The target was an HTH hxlR-type domain-containing protein, from a family of helix-turn-helix DNA-binding proteins. Its site combined an arginine-rich helical surface with neighbouring strands and a proline-rich loop.

Target sequence: MIATASTPFAADVYSADCGSREIFGHVTSKWGVLVLAALAPGTQRWAELRRRIGGISEKMLAQTLRTLEEDGFVHREAHPVIPPRVDYSLTPLGAELAERLLPVVDWIEEHAVPLIEARDARKN

Starting 89-residue minibinder: SEEKLKVLRKAVEELLEILDEFKDFIEEAQYKYYYKSLEAIYKMKNSPEALDSLVDYLIVVADEDEELGKAYSDFYNSNFEELYKFFNQ

The two are predicted to dock like this:
Amino acid sequence: MIATASTPFAADVYSADCGSREIFGHVTSKWGVLVLAALAPGTQRWAELRRRIGGISEKMLAQTLRTLEEDGFVHREAHPVIPPRVDYSLTPLGAELAERLLPVVDWIEEHAVPLIEARDARKN
Amino acid sequence: SEEKLKVLRKAVEELLEILDEFKDFIEEAQYKYYYKSLEAIYKMKNSPEALDSLVDYLIVVADEDEELGKAYSDFYNSNFEELYKFFNQ
Repeated sequence: MIATASTPFAADVYSADCGSREIFGHVTSKWGVLVLAALAPGTQRWAELRRRIGGISEKMLAQTLRTLEEDGFVHREAHPVIPPRVDYSLTPLGAELAERLLPVVDWIEEHAVPLIEARDARKN
Repeated sequence: SEEKLKVLRKAVEELLEILDEFKDFIEEAQYKYYYKSLEAIYKMKNSPEALDSLVDYLIVVADEDEELGKAYSDFYNSNFEELYKFFNQ
């Protein structure tokens, strides 16, 4: 199928110049998917997310959270208490998205070992 | 552990010194909020919670006070990572 952007109001993730492509990139990135999945069970603090997402750097977590907040998927709440508490959670729209991403994550966890073993066997 | 609290409290003391350098450039109410926040963290006896609270403090400062946040980031960029690694041993 040939995808063309023939209307100015139609979203098209196959168009490199479409804003939907930018959103697609954010939510399908390694860290984007992992942050959305980690927040699916409920509210987390920054340090809890850092501990849960193995291998993520402070810089990448901060940038990923900022991007997802700007996109409208993550809500950041700084509580006016002493000492401060900052909570991250999914917006309703972010929760909808995470619900669609979690099955992919689960599928990978279930199938990754056989897939890697088959791949390694083909290389021999 | 008591060793982790000692390391964290030294970090808080250094953040307090930096905060004091900015006292004349921060609204009085905001300065008091930062000071009381660091004081509360210093007095914590649960080291995982104290670390999480210190992280949250740094996040709030970075969002609310660009110059103080930059000073904290410049000072603690490598030191914060070492503190975090120490707590995750």

All structures and changes in binding described here were predicted, not measured. Binder helix 2 lay against the target loop from Val81 to Pro83, helix 3 crossed target Arg45, Trp46 and Val86, and helix 5 met target Arg50, Arg51 and Glu58. Each mutant was made from, and compared with, the best binder so far, called the incumbent.

The first mutation was tyrosine 84 to phenylalanine, in helix 5. The tyrosine had rested on target Arg50 and hydrogen-bonded to the Arg51 backbone. The mutant was predicted to be a better binder than the starting design and became the incumbent. Phe84 lay against target Ala47, Arg50 and Arg51, suggesting that nonpolar packing was worth more here than the hydrogen bond.

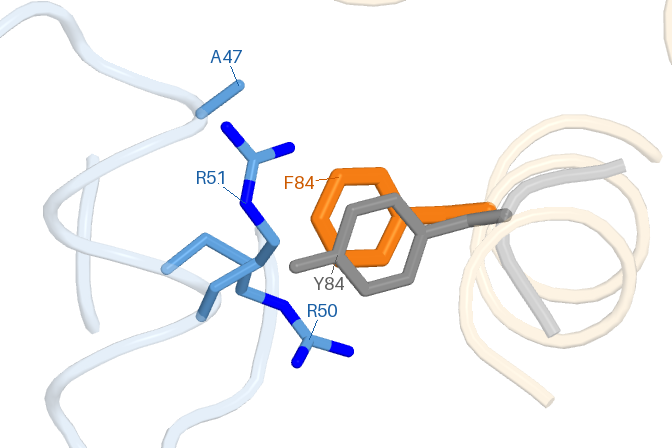
Tyrosine 84 (gray) to phenylalanine (orange), with target Ala47, Arg50 and Arg51 (blue). Throughout, dashed lines are the polar contacts of just the one model drawn; the text goes by what most predictions agree on, which may be fewer bonds.

Phenylalanine 84 to arginine replaced that ring on target Ala47, Arg50 and Arg51. The predicted effect on binding was negative. Arg84 formed a salt bridge with target Glu58 but sat near the like charge of Arg50, and the bridge probably did not repay the lost packing.

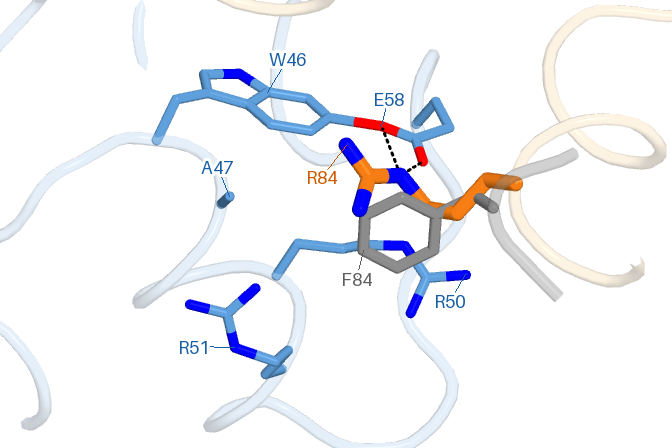
Phenylalanine 84 to arginine, with target Ala47, Arg50, Arg51 and Glu58.

Isoleucine 41 to phenylalanine, isoleucine 59 to phenylalanine and glutamate 81 to lysine were combined. On the target, Ile41 had touched Pro83, Ile59 had touched Trp46 and Val86, and Glu81 had paired with Arg50 and the Glu58 backbone. The model suggested far lower affinity than before. No reliable pose emerged, so crowding and charge reversal remained only possible causes.

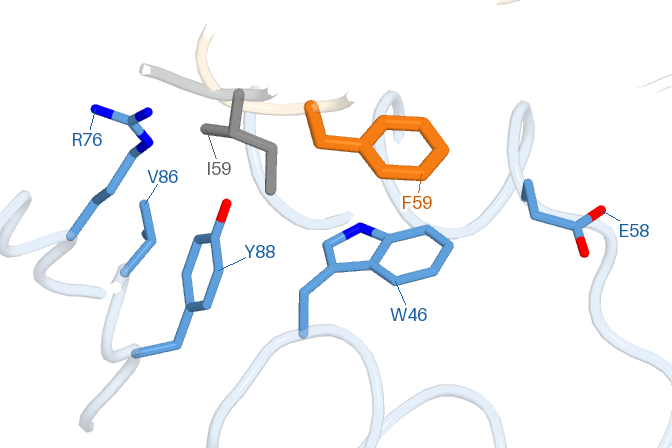
Isoleucine 59 to phenylalanine, with target Trp46, Arg76 and Val86.

Phenylalanine 80 to leucine altered a helix 5 contact with target Trp46 and Glu58. This mutant was expected to bind about as avidly as the incumbent, which was retained. Leu80 kept only the Glu58 contact, while binder Phe84 reached target Trp46, perhaps compensating.

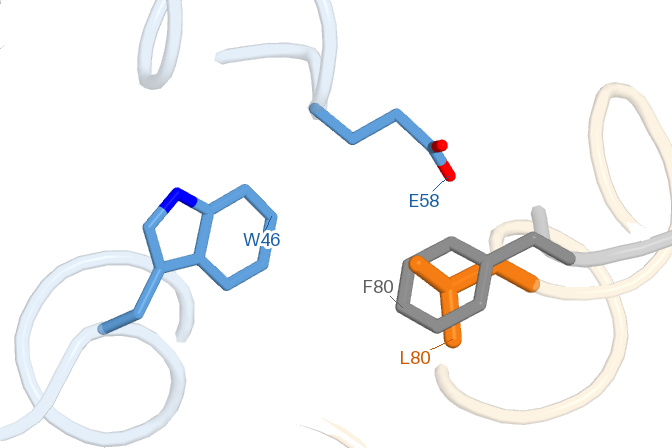
Phenylalanine 80 to leucine, with target Trp46 and Glu58.

Alanine 40 to glutamine and isoleucine 41 to tryptophan, both facing target Pro83, accompanied glutamate 81 to arginine, opposite target Arg50. According to the structural model, they greatly decreased binding. Gln40 touched target Ile82 and Pro83, Trp41 found no lasting partner, and Arg81 paired with target Glu58 instead of Arg50. Lost loop packing and the reversed charge could both have contributed.

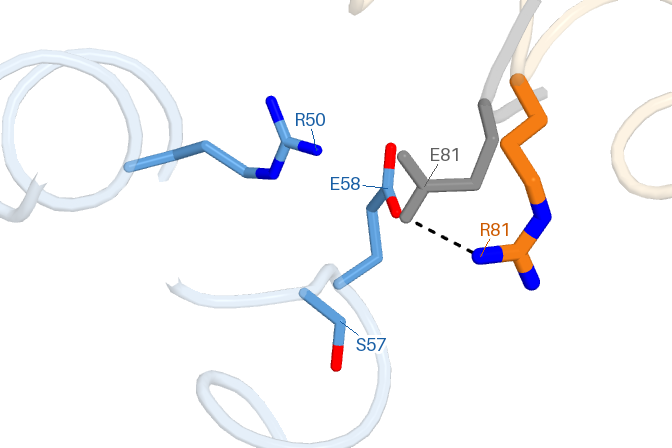
Glutamate 81 to arginine, with target Arg50, Ser57 and Glu58.

The next mutant carried tyrosine 33 to tryptophan, valine 55 to serine and glutamate 81 to threonine. The old residues had engaged the target's loop, Trp46 and Arg50, respectively. It was modelled as a worse binder than the incumbent. Trp33 preserved the hydrogen bond to the target Val81 backbone, but Ser55 only grazed the target and Thr81 made no stable contact, making these two the likelier causes.

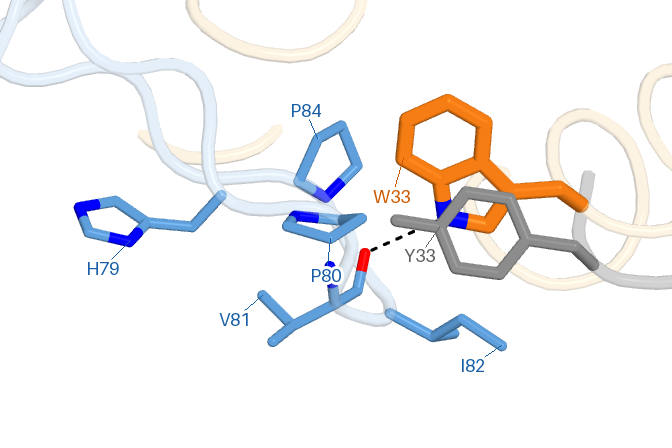
Tyrosine 33 to tryptophan, with target Pro80, Val81, Ile82 and Pro84.

Tyrosine 57 to phenylalanine removed the hydroxyl from a helix 3 ring lying on target Pro84. The computed effect was neutral, and the mutation was not kept. Phe57 still met that proline, so the ring apparently sufficed.

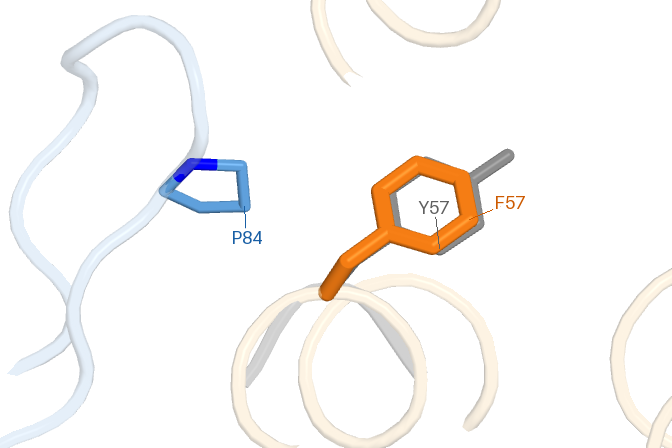
Tyrosine 57 to phenylalanine, with target Pro84.

Glutamate 49 to leucine, aspartate 56 to asparagine and phenylalanine 84 to isoleucine came together. Both acids had paired with target Arg45, Asp56 had also met target Arg85 and the Val86 backbone, and Phe84 had covered target Ala47, Arg50 and Arg51. The model put affinity far lower than before. Leu49 disengaged, Asn56 bonded to the target Pro84 backbone, and Ile84 moved to target Glu58. Losing the salt bridges along with the aromatic packing plausibly accounted for the drop.

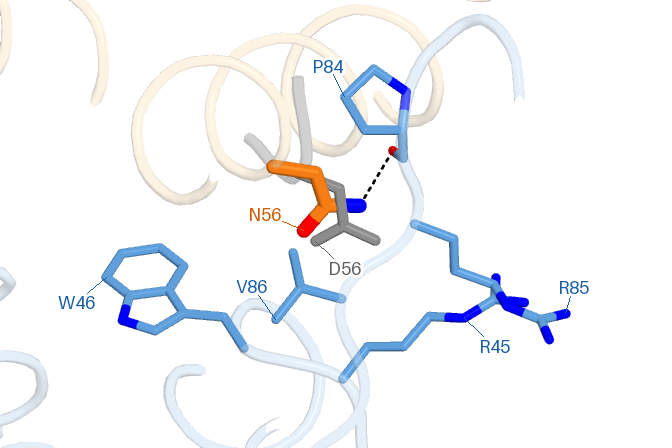
Aspartate 56 to asparagine, with target Arg45, Pro84 and Val86.

Lysine 32 to glutamine and asparagine 77 to lysine, at positions without persistent target contacts, joined phenylalanine 84 to arginine, on the patch around target Arg50. The mutant was expected to bind less avidly than the incumbent. Gln32 and Lys77 stayed unengaged, Arg84 again paired with target Glu58, and binder Glu81 lost its bridge to target Arg50. Given its earlier result alone, Arg84 was probably sufficient explanation.

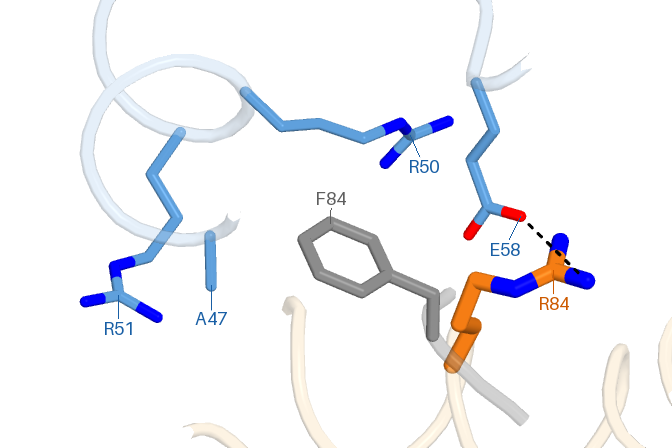
Phenylalanine 84 to arginine, with target Ala47, Arg50, Arg51 and Glu58.

Aspartate 56 to proline changed the helix 3 residue that engaged target Arg45, Arg85 and Val86. In the structural model, this decreased binding. The pose shifted, and Pro56 lay on target Trp46 and Val86 without the former salt bridge or hydrogen bond. Those losses probably mattered, although proline may also have distorted the helix.

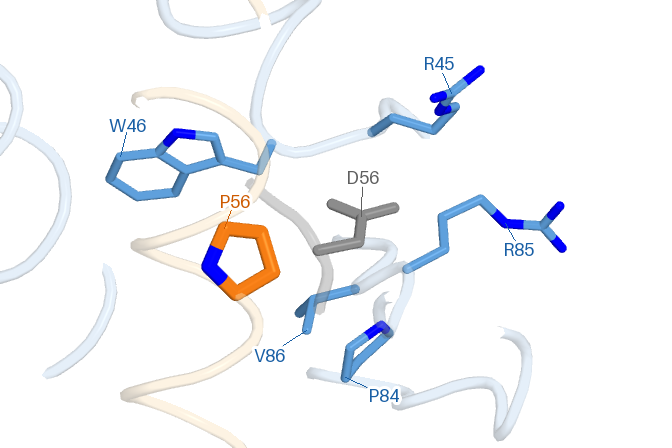
Aspartate 56 to proline, with target Arg45, Trp46 and Val86.

Tyrosine 33 to lysine, aspartate 56 to isoleucine and phenylalanine 80 to valine altered contacts with the target's loop, Arg45 and Trp46, respectively. The mutant was predicted to be a far worse binder. In a shifted pose, Lys33 and Val80 had no regular partners, while Ile56 touched target Trp46, Pro84 and Val86. Nonpolar contact again seemed a poor substitute for the aspartate, though its share was not isolated.

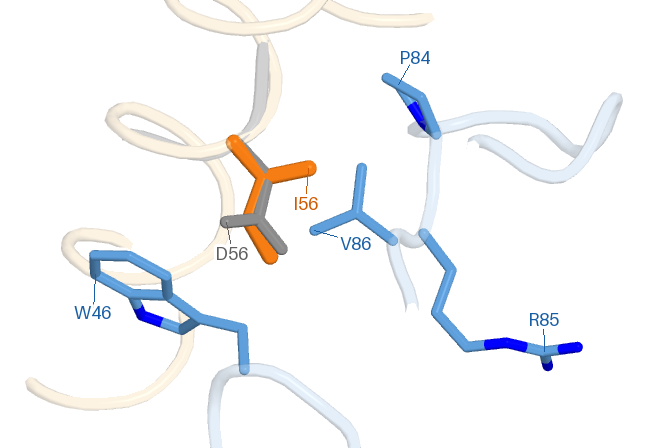
Aspartate 56 to isoleucine, with the old binder laid onto the new pose beside target Trp46, Pro84 and Val86.

Lysine 36 to glycine, isoleucine 41 to lysine and tyrosine 57 to phenylalanine changed residues resting on target Ile82, Pro83 and Pro84, respectively. The predicted effect was strongly negative, and the binder could not be placed with confidence. Since Phe57 alone had been neutral, suspicion fell on glycine loosening helix 2 or lysine bringing charge to a nonpolar contact.

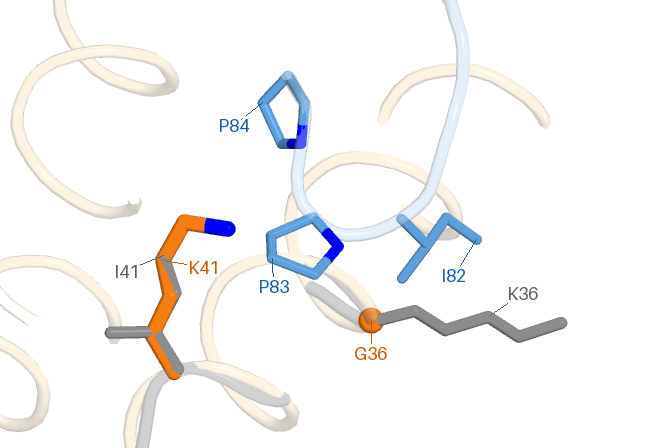
Isoleucine 41 to lysine and lysine 36 to glycine, laid onto the earlier pose beside target Ile82, Pro83 and Pro84.

Serine 37 to asparagine enlarged a helix 2 residue touching target Pro83. The model suggested lower affinity than before. Asn37 and binder Ile41 moved to target Pro84, and binder Tyr33 lost its hydrogen bond to target Val81. The larger side chain apparently disturbed the seating of the loop.

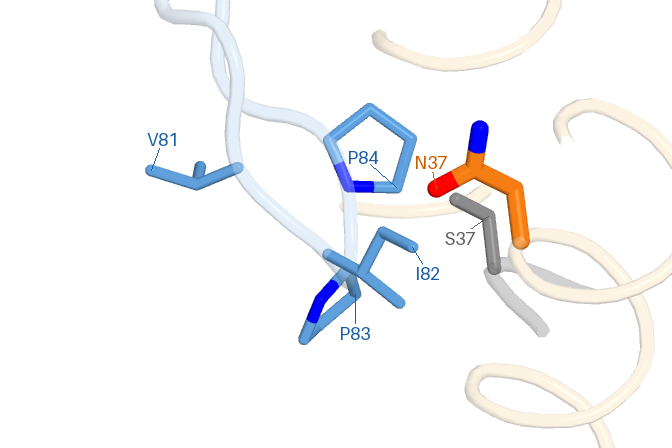
Serine 37 to asparagine, with target Val81, Ile82, Pro83 and Pro84.

Glutamate 49 to tyrosine, valine 60 to isoleucine and phenylalanine 80 to tyrosine followed. On the target, Glu49 had met Arg45, Val60 had met Pro84, and Phe80 had met Trp46 and Glu58. The mutant was expected to bind less avidly. Tyr49 only brushed target Arg45, Ile60 added target Val86, and Tyr80 left target Trp46. The contacts did not single out a cause.

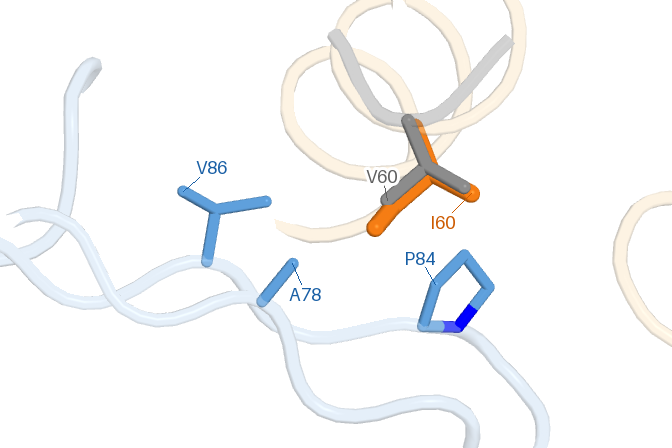
Valine 60 to isoleucine, with target Ala78, Pro84 and Val86.

Serine 53 to aspartate, phenylalanine 84 to glutamate and phenylalanine 86 to leucine were tried together. Ser53 had touched target Pro83, Phe84 had covered the patch around target Arg50, and Phe86 had no consistent partner. According to the model, binding decreased. Asp53 paired with target Arg45 as binder Glu49 let go, Glu84 paired with target Arg50, and Leu86 remained unengaged. New salt bridges seemingly did not make up for the ring.

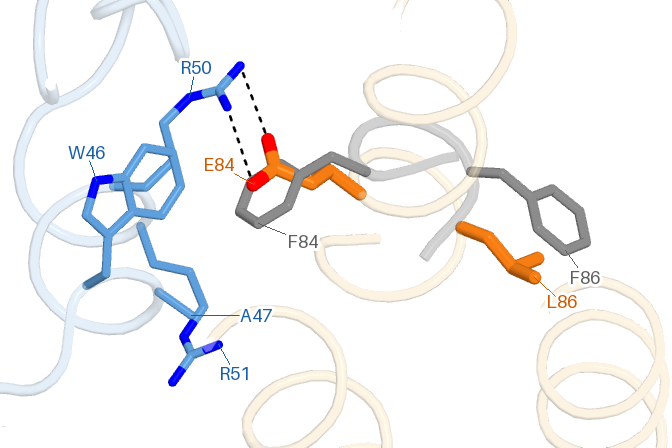
Phenylalanine 84 to glutamate and phenylalanine 86 to leucine, with target Ala47, Arg50 and Arg51.

Aspartate 63 to glycine replaced the helix 3 partner of target Arg76. The mutant was computed to be about as good a binder as the incumbent and was not adopted. Gly63 made no lasting contact, suggesting that this salt bridge contributed little.

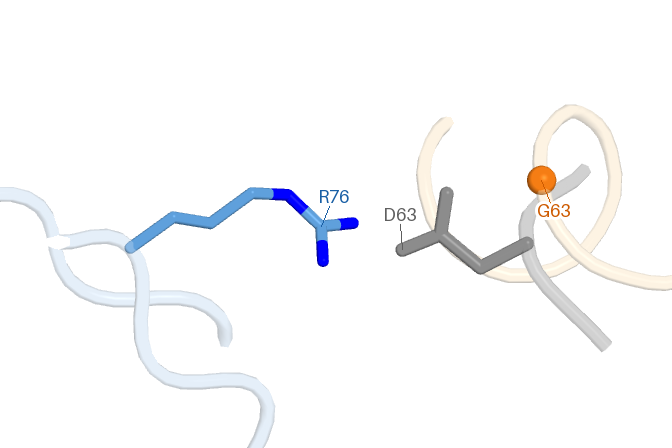
Aspartate 63 to glycine, with target Arg76.

Glutamate 49 to serine replaced an acid paired with target Arg45. The predicted effect was neutral, and the incumbent stood. Ser49 did not hold the target, but binder Asp56 still paired with that arginine, which may have made Glu49 redundant.

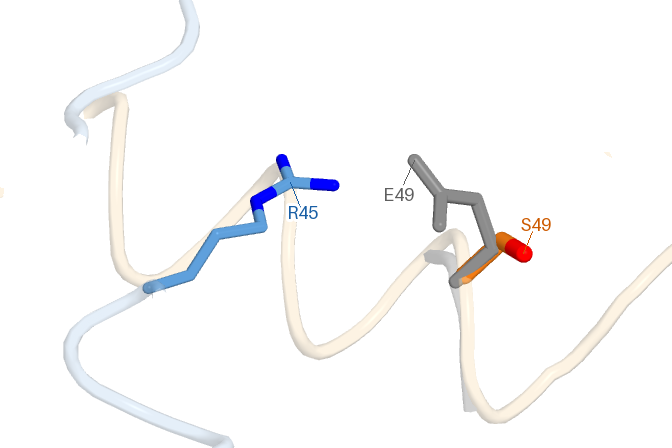
Glutamate 49 to serine, with target Arg45.

Lysine 36 to glutamate, valine 55 to lysine and glutamate 81 to aspartate changed residues contacting target Ile82, Trp46 and Arg50, respectively. The model suggested higher affinity than before, and this mutant became the incumbent. Glu36 still touched target Ile82. Lys55 stayed on target Trp46 and added a salt bridge to Glu58, as suits a long nonpolar stem with a charged tip. Asp81 kept the bonds to target Arg50 and the Glu58 backbone, and now also packed against Glu58. The new bridge was a plausible contributor, but none of these mutations was tested alone.

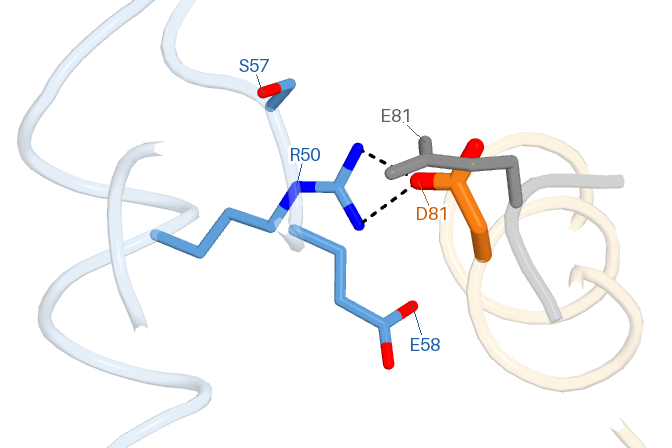
Glutamate 81 to aspartate, with target Arg50, Ser57 and Glu58.

Aspartate 56 to phenylalanine, aspartate 81 to arginine and lysine 85 to glutamine were made on that background. The aspartates had paired with target Arg45 and Arg50, respectively, and Lys85 had sat near the latter. According to the structural model, binding decreased greatly. No dependable pose was available to explain this, although both acids had been lost from a positively charged site.

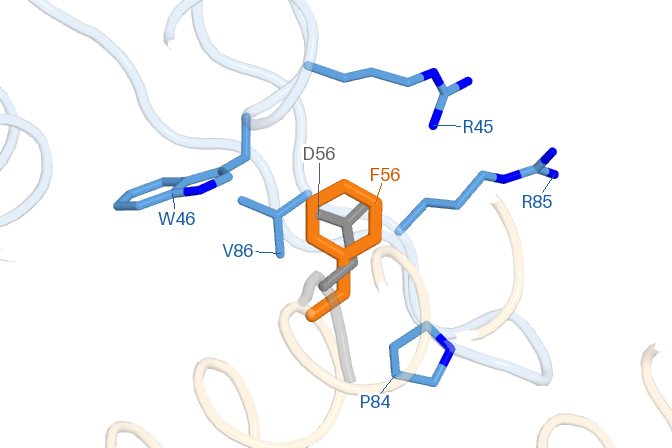
Aspartate 56 to phenylalanine, with target Arg45, Arg85 and Val86.

The best design overall carried tyrosine 84 to phenylalanine, lysine 36 to glutamate, valine 55 to lysine and glutamate 81 to aspartate. It was predicted to bind far better than the starting design, with a confidently modelled interface.

Final sequence: SEEKLKVLRKAVEELLEILDEFKDFIEEAQYKYYYESLEAIYKMKNSPEALDSLKDYLIVVADEDEELGKAYSDFYNSNFDELFKFFNQ

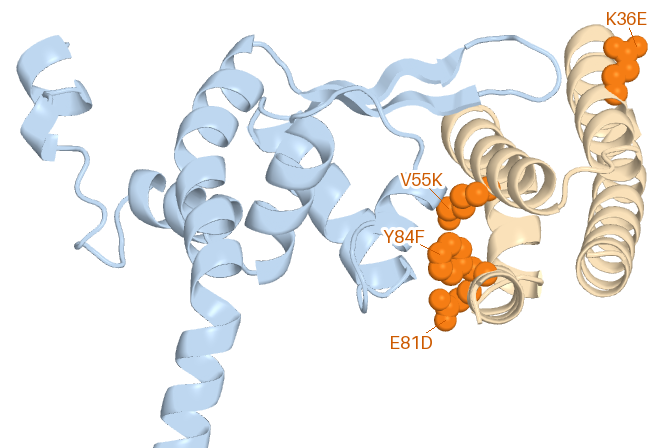
The final complex, with the target pale blue, the binder pale orange and side chains differing from the start as orange spheres.

Overall, the predictions favored a binder that fitted closely around the target's proline-rich loop and offered acids to Arg45 and Arg50. At the loop, this meant a small binder residue at 37 and, judging only from combined mutations, an aromatic at 33 and isoleucine at 41. In helix 3, they favored Asp56 against target Arg45 and the Val86 backbone, with Lys55 spanning target Trp46 and Glu58 and nonpolar residues retained at 57, 59 and 60. In helix 5, they favored phenylalanine at 84 and an acid at 81, although the evidence for 55 and 81 also came from combinations. The binder's salt bridges from 49 and 63, its hydroxyl at 57 and its ring at 80 each appeared dispensable. The predictions argued against replacing Asp56, enlarging Ser37 or placing a charge at 84 and, less directly, against bulk or charge at 41 and a positive residue at 81.